Side-chain replacements in an antibody Fv against ClpS

The target was the ATP-dependent Clp protease adapter protein ClpS from a Nitrospirota bacterium: MAAITLPDTSFETVGGFREDLAPLYNVVFHNDDATTMEFVVFILVSLYQHEIDSAVRLMYEVHSTGAAVVATLPLEVAELKKDQTHAAARSKRYPLTCTIEPA

The starting Fv, numbered sequentially along each chain, was: VH: EVQLVESGGGLVQPGGSLRLSCAASGFTFSDYHMSWVRQAPGKGPEWVANIDYDGDETHYVDSVKGRFTISRDNAKNSLYLQMNSLRAEDTAVYYCARLSKKSKVMEYWGQGTLVTVSS VL: DIQMTQSPSSLSASVGDRVTVTCRASEFIIIFVNWYQQKPGKAPKVLIYAALFLQSGVPSRFSGSGSGTDFTLTISSLQPEDFATYYCQQTQDAPPTFGQGTKLEIK

Predicted starting complex, target first:
Amino acid sequence: MAAITLPDTSFETVGGFREDLAPLYNVVFHNDDATTMEFVVFILVSLYQHEIDSAVRLMYEVHSTGAAVVATLPLEVAELKKDQTHAAARSKRYPLTCTIEPA
Amino acid sequence: EVQLVESGGGLVQPGGSLRLSCAASGFTFSDYHMSWVRQAPGKGPEWVANIDYDGDETHYVDSVKGRFTISRDNAKNSLYLQMNSLRAEDTAVYYCARLSKKSKVMEYWGQGTLVTVSS
Amino acid sequence: DIQMTQSPSSLSASVGDRVTVTCRASEFIIIFVNWYQQKPGKAPKVLIYAALFLQSGVPSRFSGSGSGTDFTLTISSLQPEDFATYYCQQTQDAPPTFGQGTKLEIK
């Protein structure tokens, strides 16, 4: 599972102390004019573990609207996924860019 | 208008060499990955080779590795295929093709040039 | 290498008919199948890319579908200019490979 969208079920632990939820960040893919649709779907499946149908929908969203939220993750995990995405893209010399923003 | 015009085909003996050229016009050639695709008589197309927009990477179908060399000259808007050690099974119409930037589909094809390898 | 097997190898149909051509991959592929039309003496021309996207300038009577191993090209109402050979191509894995073609004859 690539993405976690809160909430944490720990609210059911005892006693009048409520854990704060970890802040979540969106990983946003941005369209460009040189990264192939094949590569975007491949990354969404292989790195973000999207099901095929959801990867295709997200790829199409990036292509048609300019950007898509592909994951919502704790900051450290989101930064890792961003770096892995850029590394994979740059190894193929694709300009695919993803960014992180608060959810 | 996108135009791709192949030349350099002809009749050659087995073991011979031939150099194909493809002249591109109507688009910024240096922005696009390019491909050679061949089609033997009565058969479907077969991908032969790809070259990146700047010439940095090349890839070949196994049957031509070591014998064929794809190259490009972006200043002359030209794509080339040097074919050495030709065999009868290389007989085909050879097309140059422009790859889409957003997919690996071959968006535009030239009219082709015939290569016949026969003794 | 992924083999693409087309069926039927040829078919005859009348103007106005709905025509379906199929392409089966020897291995699982996601959606990266392209469809090309080739008329005698001409180079192939792209119709559909990534299984379902219509190339600019291609009439809307052409459509594609499928995922995994089975892909289809459909012509919803056959026109006289659609007489041609149709090829599928996968581009997911190197080497990109084409099917052997389906020849569509009018009448």
């Amino acid at each position: 599972m690539a993405a976690i969208t809160l909430p944490d079920t720990s609210f059911e632990t005892v006693g009048g102390f409520r854990e704060d939820l970890a802040p979540l960040y969106n990983v946003v893919f941005h369209n460009d004019d040189a990264t192939t649709m094949e590569f975007v779907v491949f990354i969404l499946v292989s790195l973000y573990q999207h099901e095929i149908d959801s990867a295709v929908r997200l790829m199409y969203e990036v292509h048609s609207t300019g950007a898509a939220v592909v994951a919502t993750l704790p900051l450290e995990v989101a930064e890792l996924k961003k770096d892995q995405t850029h590394a994979a893209a740059r190894s193929k010399r694709y300009p695919l860019t993803c960014t992180i923003e608060p959810a | 208008e996108v135009q791709l015009v192949e030349s350099g085909g002809g009749l050659v003996q087995p073991g011979g060499s031939l150099r194909l050229s493809c002249a591109a016009s109507g688009f910024t050639f240096s922005d696009y990955h390019m491909s050679w695709v061949r089609q033997a008589p009565g058969k479907g197309p077969e991908w032969v080779a790809n070259i990146d927009y700047d010439g940095d990477e090349t890839h070949y179908v196994d049957s031509v590795k070591g014998r064929f060399t794809i190259s490009r000259d972006n200043a002359k808007n030209s794509l080339y295929l040097q074919m050495n050690s030709l065999r009868a099974e290389d007989t085909a119409v050879y097309y140059c093709a422009r790859l889409s930037k957003k997919s690996k589909v071959m968006e535009y094809w030239g009219q082709g040039t015939l290569v016949t390898v026969s003794s | 290498d992924i083999q693409m097997t087309q069926s039927p190898s040829s078919l005859s149909a009348s103007v106005g008919d709905r025509v379906t051509v199929t392409c089966r991959a020897s291995e699982f592929i996601i959606i990266f199948v392209n469809w090309y039309q080739q008329k005698p003496g001409k180079a192939p021309k792209v119709l559909i890319y990534a299984a379902l996207f219509l190339q600019s300038g291609v009439p809307s009577r052409f459509s594609g579908s499928g995922s995994g191993t089975d892909f289809t090209l459909t012509i919803s109402s056959l026109q006289p200019e659609d007489f041609a050979t149709y090829y599928c191509q996968q581009t997911q894995d190197a080497p990109p490979t084409f099917g052997q073609g389906t020849k569509l004859e009018i009448k």

Every structure described here, and every gain, loss or lack of change in binding, was computed rather than measured.

1. According to the prediction, the VL L52Q/Q92H variant bound better than the starting design. In CDR-L2, Leu52 had made no steady contact, whereas Gln52 grazed target Val56. Position 92 in CDR-L3 engaged nothing consistently before or after, so the contacts hardly explained the gain. Both replacements were carried forward in the new incumbent.

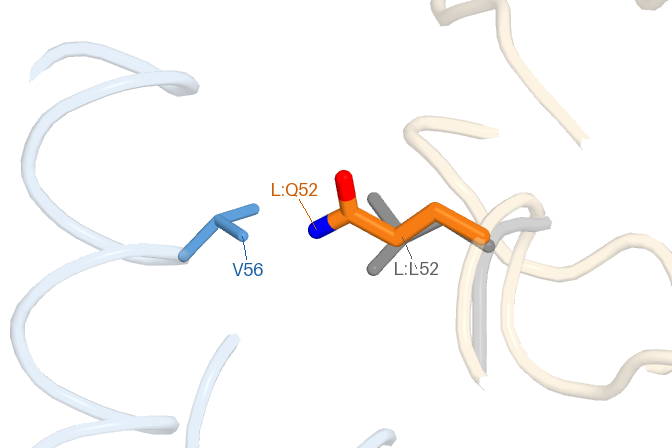
VL L52Q beside target Val56, with the old side chain gray, the new one orange and the target blue. In every panel, a dashed line is a polar contact in that particular model; the discussion ignores those that don't recur across predictions.

2. The predicted effect of VH Y53P/S103R with VL F28M was to weaken binding greatly. In CDR-H3, Arg103 lay against target Met37, where serine had brushed Thr36 and Glu38. In CDR-H2, proline gave up the tyrosine's packing against target Arg93, and VH Asp54 and Asp56 lost their salt bridges to it. In CDR-L1, Met28 only skimmed target Ile52, on which phenylalanine had rested.

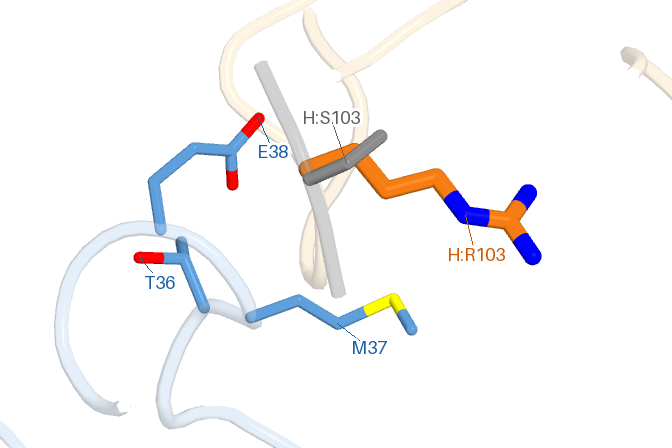
VH S103R with target Thr36, Met37 and Glu38.

3. Honestly, the VL F28L/F32Y/Y49V mutant looked like a long step backward in the model. Phe32 of CDR-L1 had nestled against target Met37, Glu38 and Val41, but tyrosine kept only Glu38, perhaps because its hydroxyl suited that partly hydrophobic patch poorly. The smaller VL Leu28 and framework Val49 also lost hold of target Ile52 and Met37, respectively.

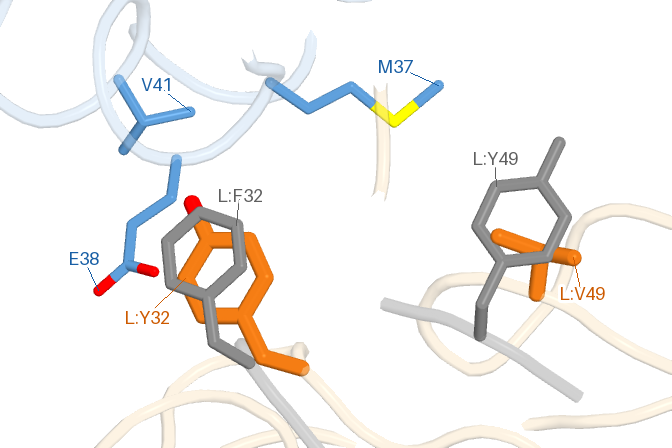
VL F32Y/Y49V with target Met37, Glu38 and Val41.

4. In the variant combining VH K101R/S103Q with VL F32Y, the computed interaction was greatly weakened. The replacements altered CDR-H3, where Lys101 had leaned on target Asp33, along with the well-packed VL Phe32. The complex could not be modelled reliably, leaving the new contacts unknown.

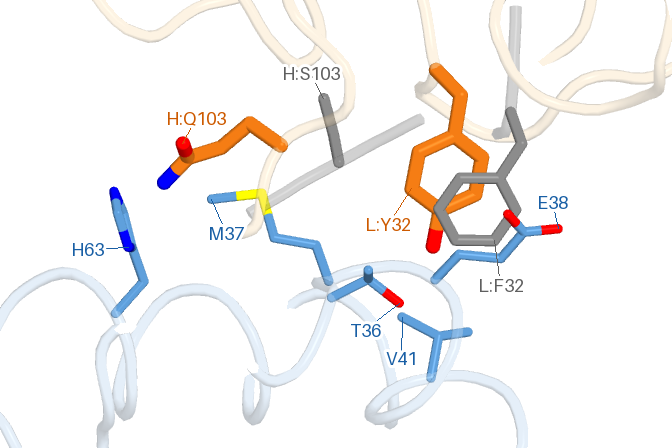
VL F32Y and VH S103Q with target Thr36, Met37, Glu38, Val41 and His63.

5. The VL F32N/F53W variant was predicted to bind far worse than the incumbent. Asparagine removed the ring that had covered target Met37, Glu38 and Val41, while tryptophan enlarged the CDR-L2 ring that had met target Tyr60. Lost packing or crowding could have been responsible, but no dependable structure emerged to tell them apart.

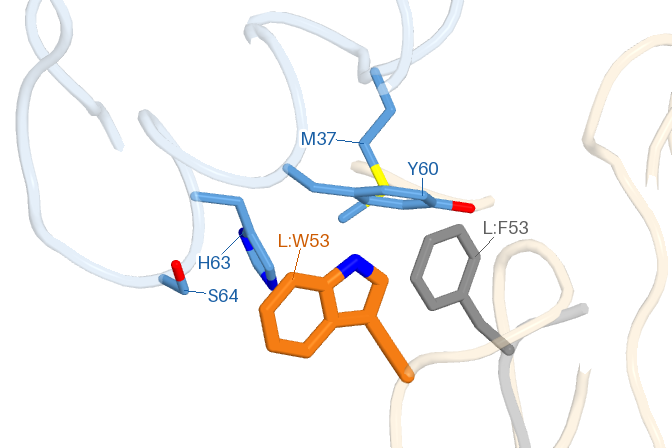
VL F53W with target Met37, Tyr60, His63 and Ser64.

6. What VH H33W/K104G did to predicted binding was leave it about as it was. Position 33 in CDR-H1 had no steady contact either way. Glycine in CDR-H3 lost the lysine's packing and backbone hydrogen bond with target Glu38, and the CDR-H2 salt bridges to target Arg93 disappeared. New contacts may have compensated: VH Lys101 with target Ala34, VL Ile31 with target Tyr60, and VL Tyr49 with target His63. The incumbent stayed.

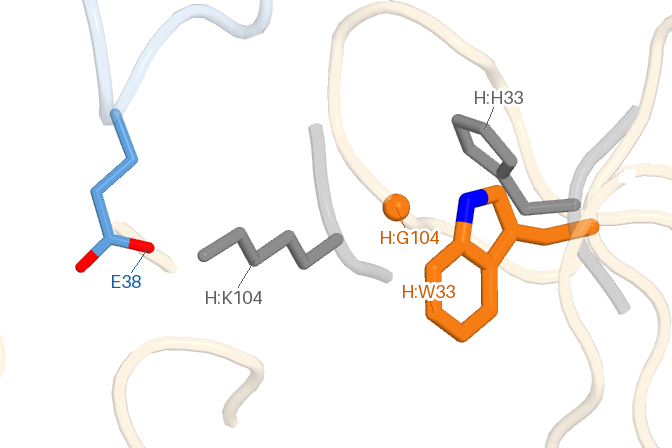
VH H33W/K104G with target Glu38.

7. The VH Y53R/S103R mutant looked like a major setback in the prediction. Arg103 hydrogen-bonded to target His63, but Arg53 lost the tyrosine's contact with target Arg93, and the salt bridges from VH Asp52, Asp54 and Asp56 went too. A positive charge near that target arginine may have been unfavorable. The broken bridges alone seemed insufficient, since round 6 had tolerated their loss.

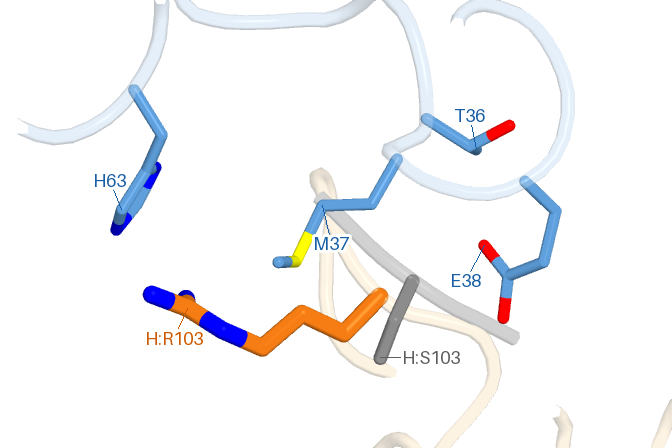
VH S103R with target Thr36, Met37, Glu38 and His63.

8. With VH D52F and VL F32R/T91A, the modelled interaction was severely weakened. These replacements removed the carboxylate paired with target Arg93, the ring against target Met37 and Val41, and the CDR-L3 threonine hydrogen-bonded to target Glu38. The Fv could not be placed with confidence, and no single loss could be blamed.

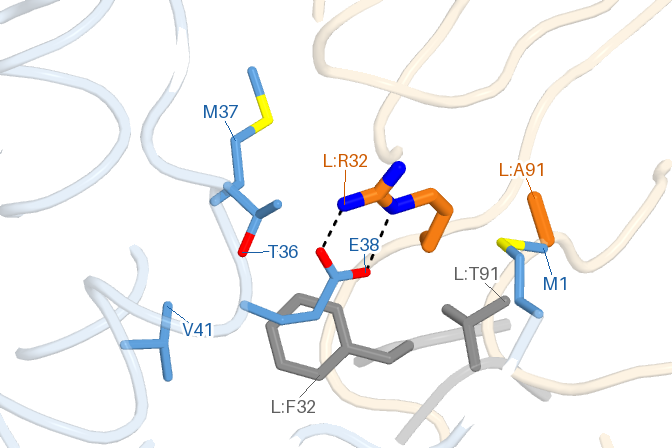
VL F32R/T91A with target Thr36, Met37, Glu38 and Val41.

9. According to the prediction, VH S103G with VL I31L bound far worse than the incumbent. Glycine may have loosened CDR-H3, and leucine changed the branching of a CDR-L1 side chain that had sat against target Val56. Without a trustworthy structure, both explanations remained conjecture.

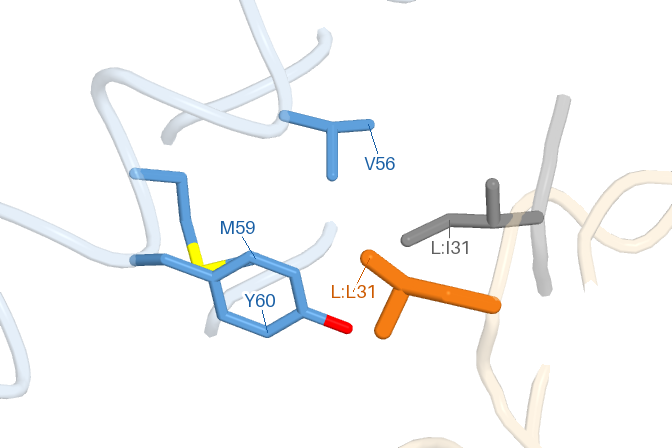
VL I31L with target Val56, Met59 and Tyr60.

10. The computed effect of VH S103Y with VL Q52I was to weaken binding sharply. Tyr103 reached target Met37, and Ile52 exchanged a glancing contact with target Val56 for packing against Tyr60, while VL neighbors gained contacts with target Tyr60 and His63. However, VH Lys102 lost its hydrogen bond to the target Thr35 backbone, and VH Lys104 its packing against target Glu38. Disturbing CDR-H3 may have outweighed the additions.

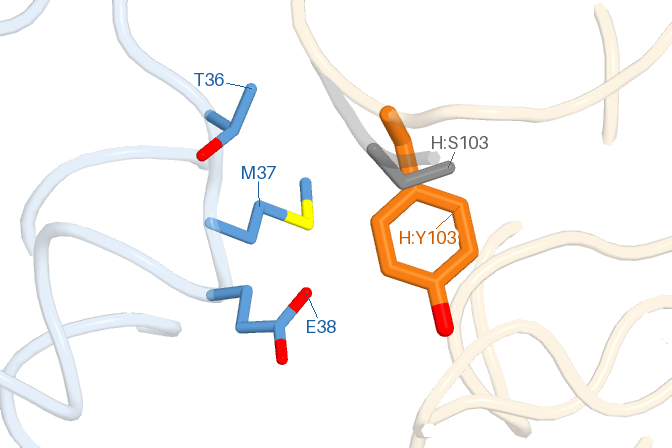
VH S103Y with target Thr36, Met37 and Glu38.

11. Honestly, VH H33W/S100N with VL F53L looked like an improvement in the model. Neither VH replacement made steady contact, but Leu53 met both target Tyr60 and His63, where phenylalanine had met only Tyr60. VH Lys101, Lys102 and Lys104 gained contacts with target Ala34, His63 and Thr36, respectively, although the salt bridges to target Arg93 were lost. The smaller leucine may have fitted the helix better, but its share was not isolated. All three replacements were kept.

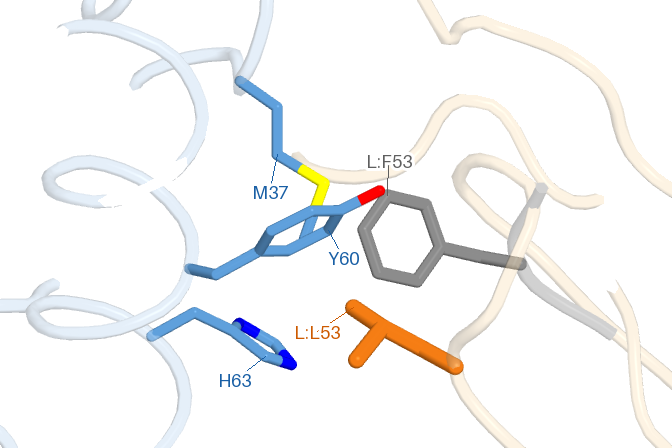
VL F53L with target Met37, Tyr60 and His63.

12. In the variant pairing VH V105A with VL I31V, the predicted interaction was strengthened. Position 105 in CDR-H3 had no lasting contact in either form. Val31 kept the isoleucine's contact with target Val56 but released Tyr60, and VL Leu53 gained target Met37. Trimming these side chains may have let their neighbors settle closer. This variant became the incumbent.

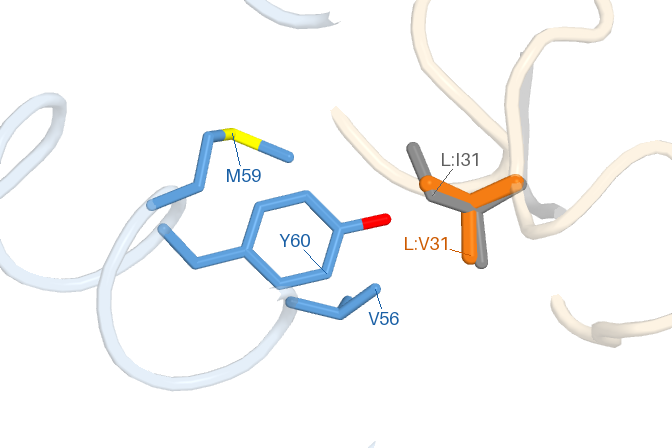
VL I31V with target Val56, Met59 and Tyr60.

13. VH K104Y with VL L53V was predicted to bind much like the incumbent, which remained in place. Tyr104 retained the lysine's packing against target Thr36 but not its salt bridge to Glu38. The shorter Val53 held target Tyr60 while losing Met37 and His63. VL Ala50 picked up target Met37, possibly offsetting part of the loss.

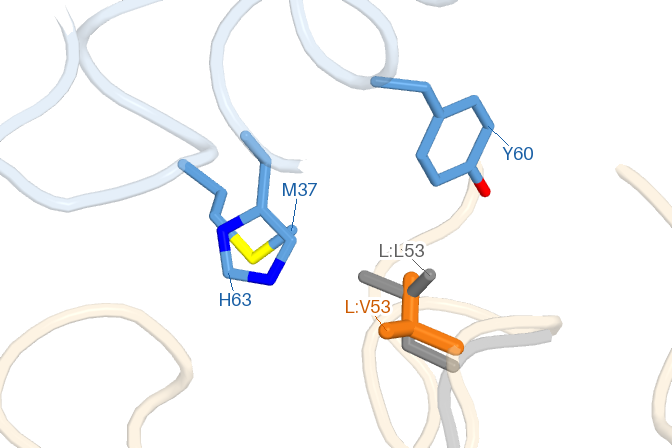
VL L53V with target Met37, Tyr60 and His63.

14. What VH Y53K with VL A51P/T91V did to modelled binding was weaken it. Lys53 lost the tyrosine's faint contact with target Arg93. Pro51 and Val91 grazed target Tyr60 and Glu38, respectively, as their predecessors had, but VL Tyr49 lost its hydrogen bond to target His63. Proline may have strained CDR-L2, though the contacts offered only a partial explanation.

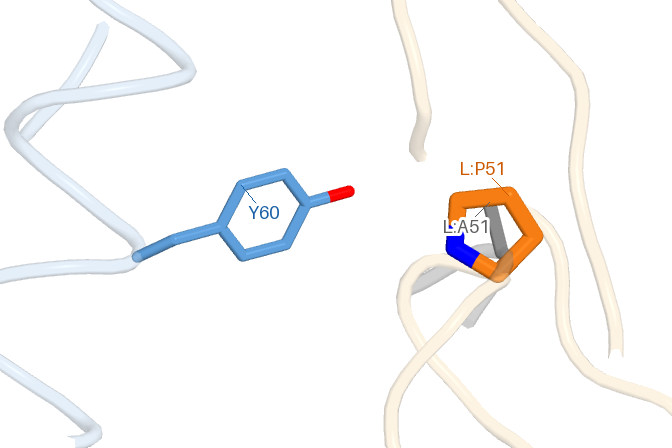
VL A51P with target Tyr60.

15. The mutant carrying VH K101Y and VL A50G looked like a step backward in the calculation. Tyr101 traded target Ala34 for packing against Thr36 and Tyr94, hydrogen-bonding to the latter, while VH Lys104 lost its salt bridge to target Glu38. Gly50 preserved the backbone hydrogen bond to target Tyr60. The contacts gave no clear cause, although added flexibility in CDR-L2 may have carried a cost.

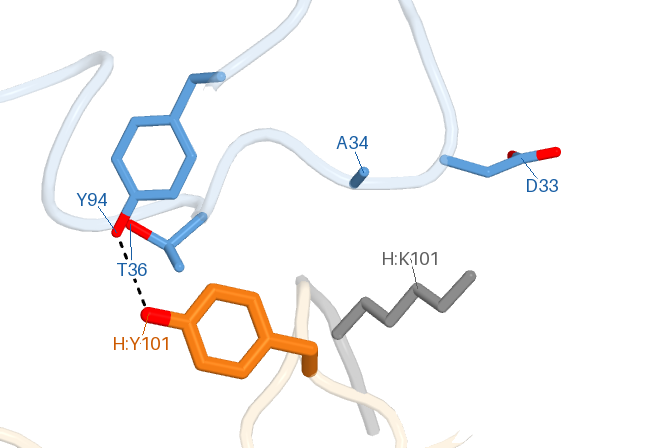
VH K101Y with target Asp33, Ala34, Thr36 and Tyr94.

16. In the VH K101R/K102T variant, the computed interaction was roughly preserved. Thr102 lost the long lysine's hydrogen bonds to target Asn31, Asp32 and His63, but lay along Asp33 to Thr35 and kept the backbone bond to Met37. Arg101 added a salt bridge and a hydrogen bond to target Asp33, plausibly balancing the exchange. Neither replacement was adopted.

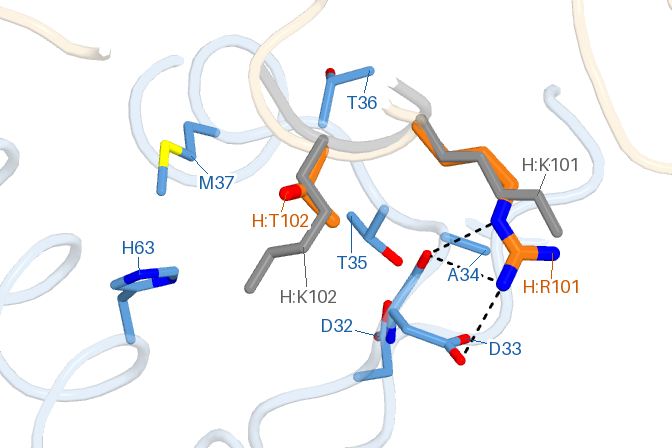
VH K101R/K102T with target Asp32 through Met37 and His63.

17. According to the prediction, the VL I30R/F32Y variant bound far worse than the incumbent. Ile30 had rested on target Ile52, and Phe32 on target Met37, Glu38 and Val41. No reliable arrangement was found, but adding a charge and a hydroxyl probably suited this largely hydrophobic CDR-L1 contact poorly.

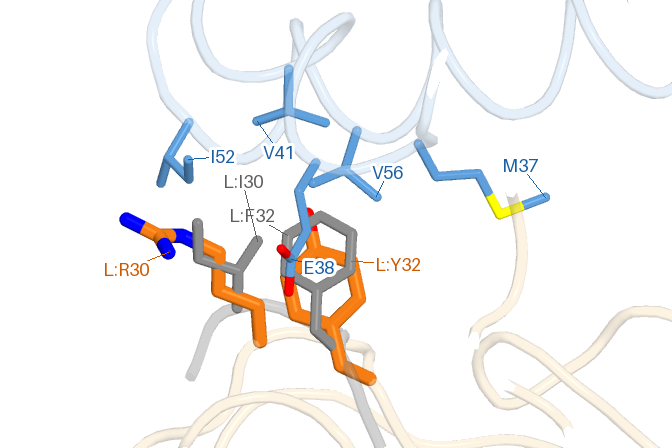
VL I30R/F32Y with target Met37, Glu38, Val41, Ile52 and Val56.

18. The predicted effect of VH L99E with VL H92F/A94D was to leave binding about unchanged. Positions 99 in CDR-H3 and 94 in CDR-L3 had no steady contact before or after. Phenylalanine dropped the hydrogen bond that His92 had by then formed with target Glu38, suggesting that this bond was dispensable. The incumbent was retained.

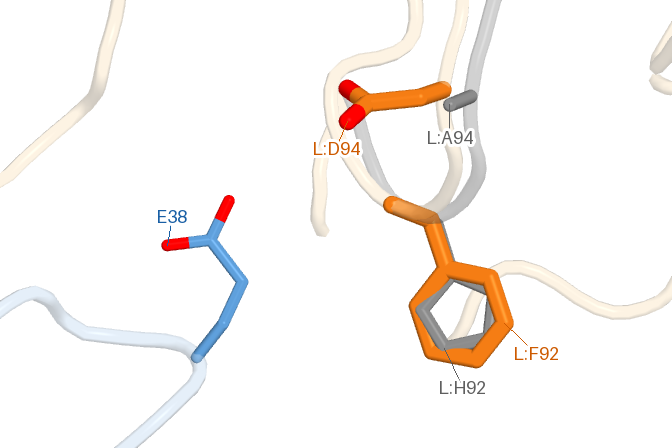
VL H92F/A94D with target Glu38.

The best design came from round 12, carried VH H33W/S100N/V105A and VL I31V/L52Q/F53L/Q92H, and was predicted to bind far better than the start, with a confidently modelled interface: VH: EVQLVESGGGLVQPGGSLRLSCAASGFTFSDYWMSWVRQAPGKGPEWVANIDYDGDETHYVDSVKGRFTISRDNAKNSLYLQMNSLRAEDTAVYYCARLNKKSKAMEYWGQGTLVTVSS VL: DIQMTQSPSSLSASVGDRVTVTCRASEFIIVFVNWYQQKPGKAPKVLIYAAQLLQSGVPSRFSGSGSGTDFTLTISSLQPEDFATYYCQQTHDAPPTFGQGTKLEIK

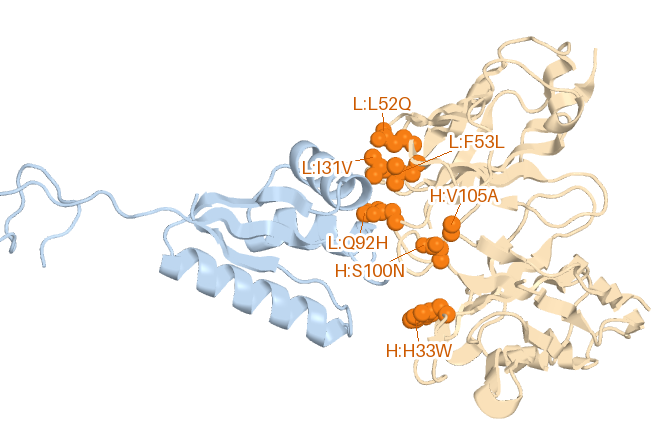
The final complex, with the target pale blue, the binder pale orange and side chains that differ from the start as orange spheres.

The predictions favored a closely fitted, mostly hydrophobic VL surface against the target's helices. VL Phe28 and Ile30 covered target Ile52, VL Val31 met target Val56, and VL Phe32 lay over target Met37, Glu38 and Val41. Aromatic Tyr49, small Ala50, polar Gln52 and aliphatic Leu53 of VL together engaged target Met37, Tyr60 and His63.

In VH, they favored lysines at 101, 102 and 104 along the acidic target stretch from Asn31 to Glu38, although each could be exchanged in some combination without a clear penalty. Salt bridges to target Arg93 appeared less important, even though VH Asp54 made one in the final model.

The clearest things to avoid were replacing VL Phe32 with a more polar residue, even tyrosine, and replacing VH Ser103 with glycine or something larger. Every such variant was predicted to bind far worse, and those lacking VH Tyr53 also lost ground. Because replacements always came in groups, these preferences remained inferences from recurring patterns.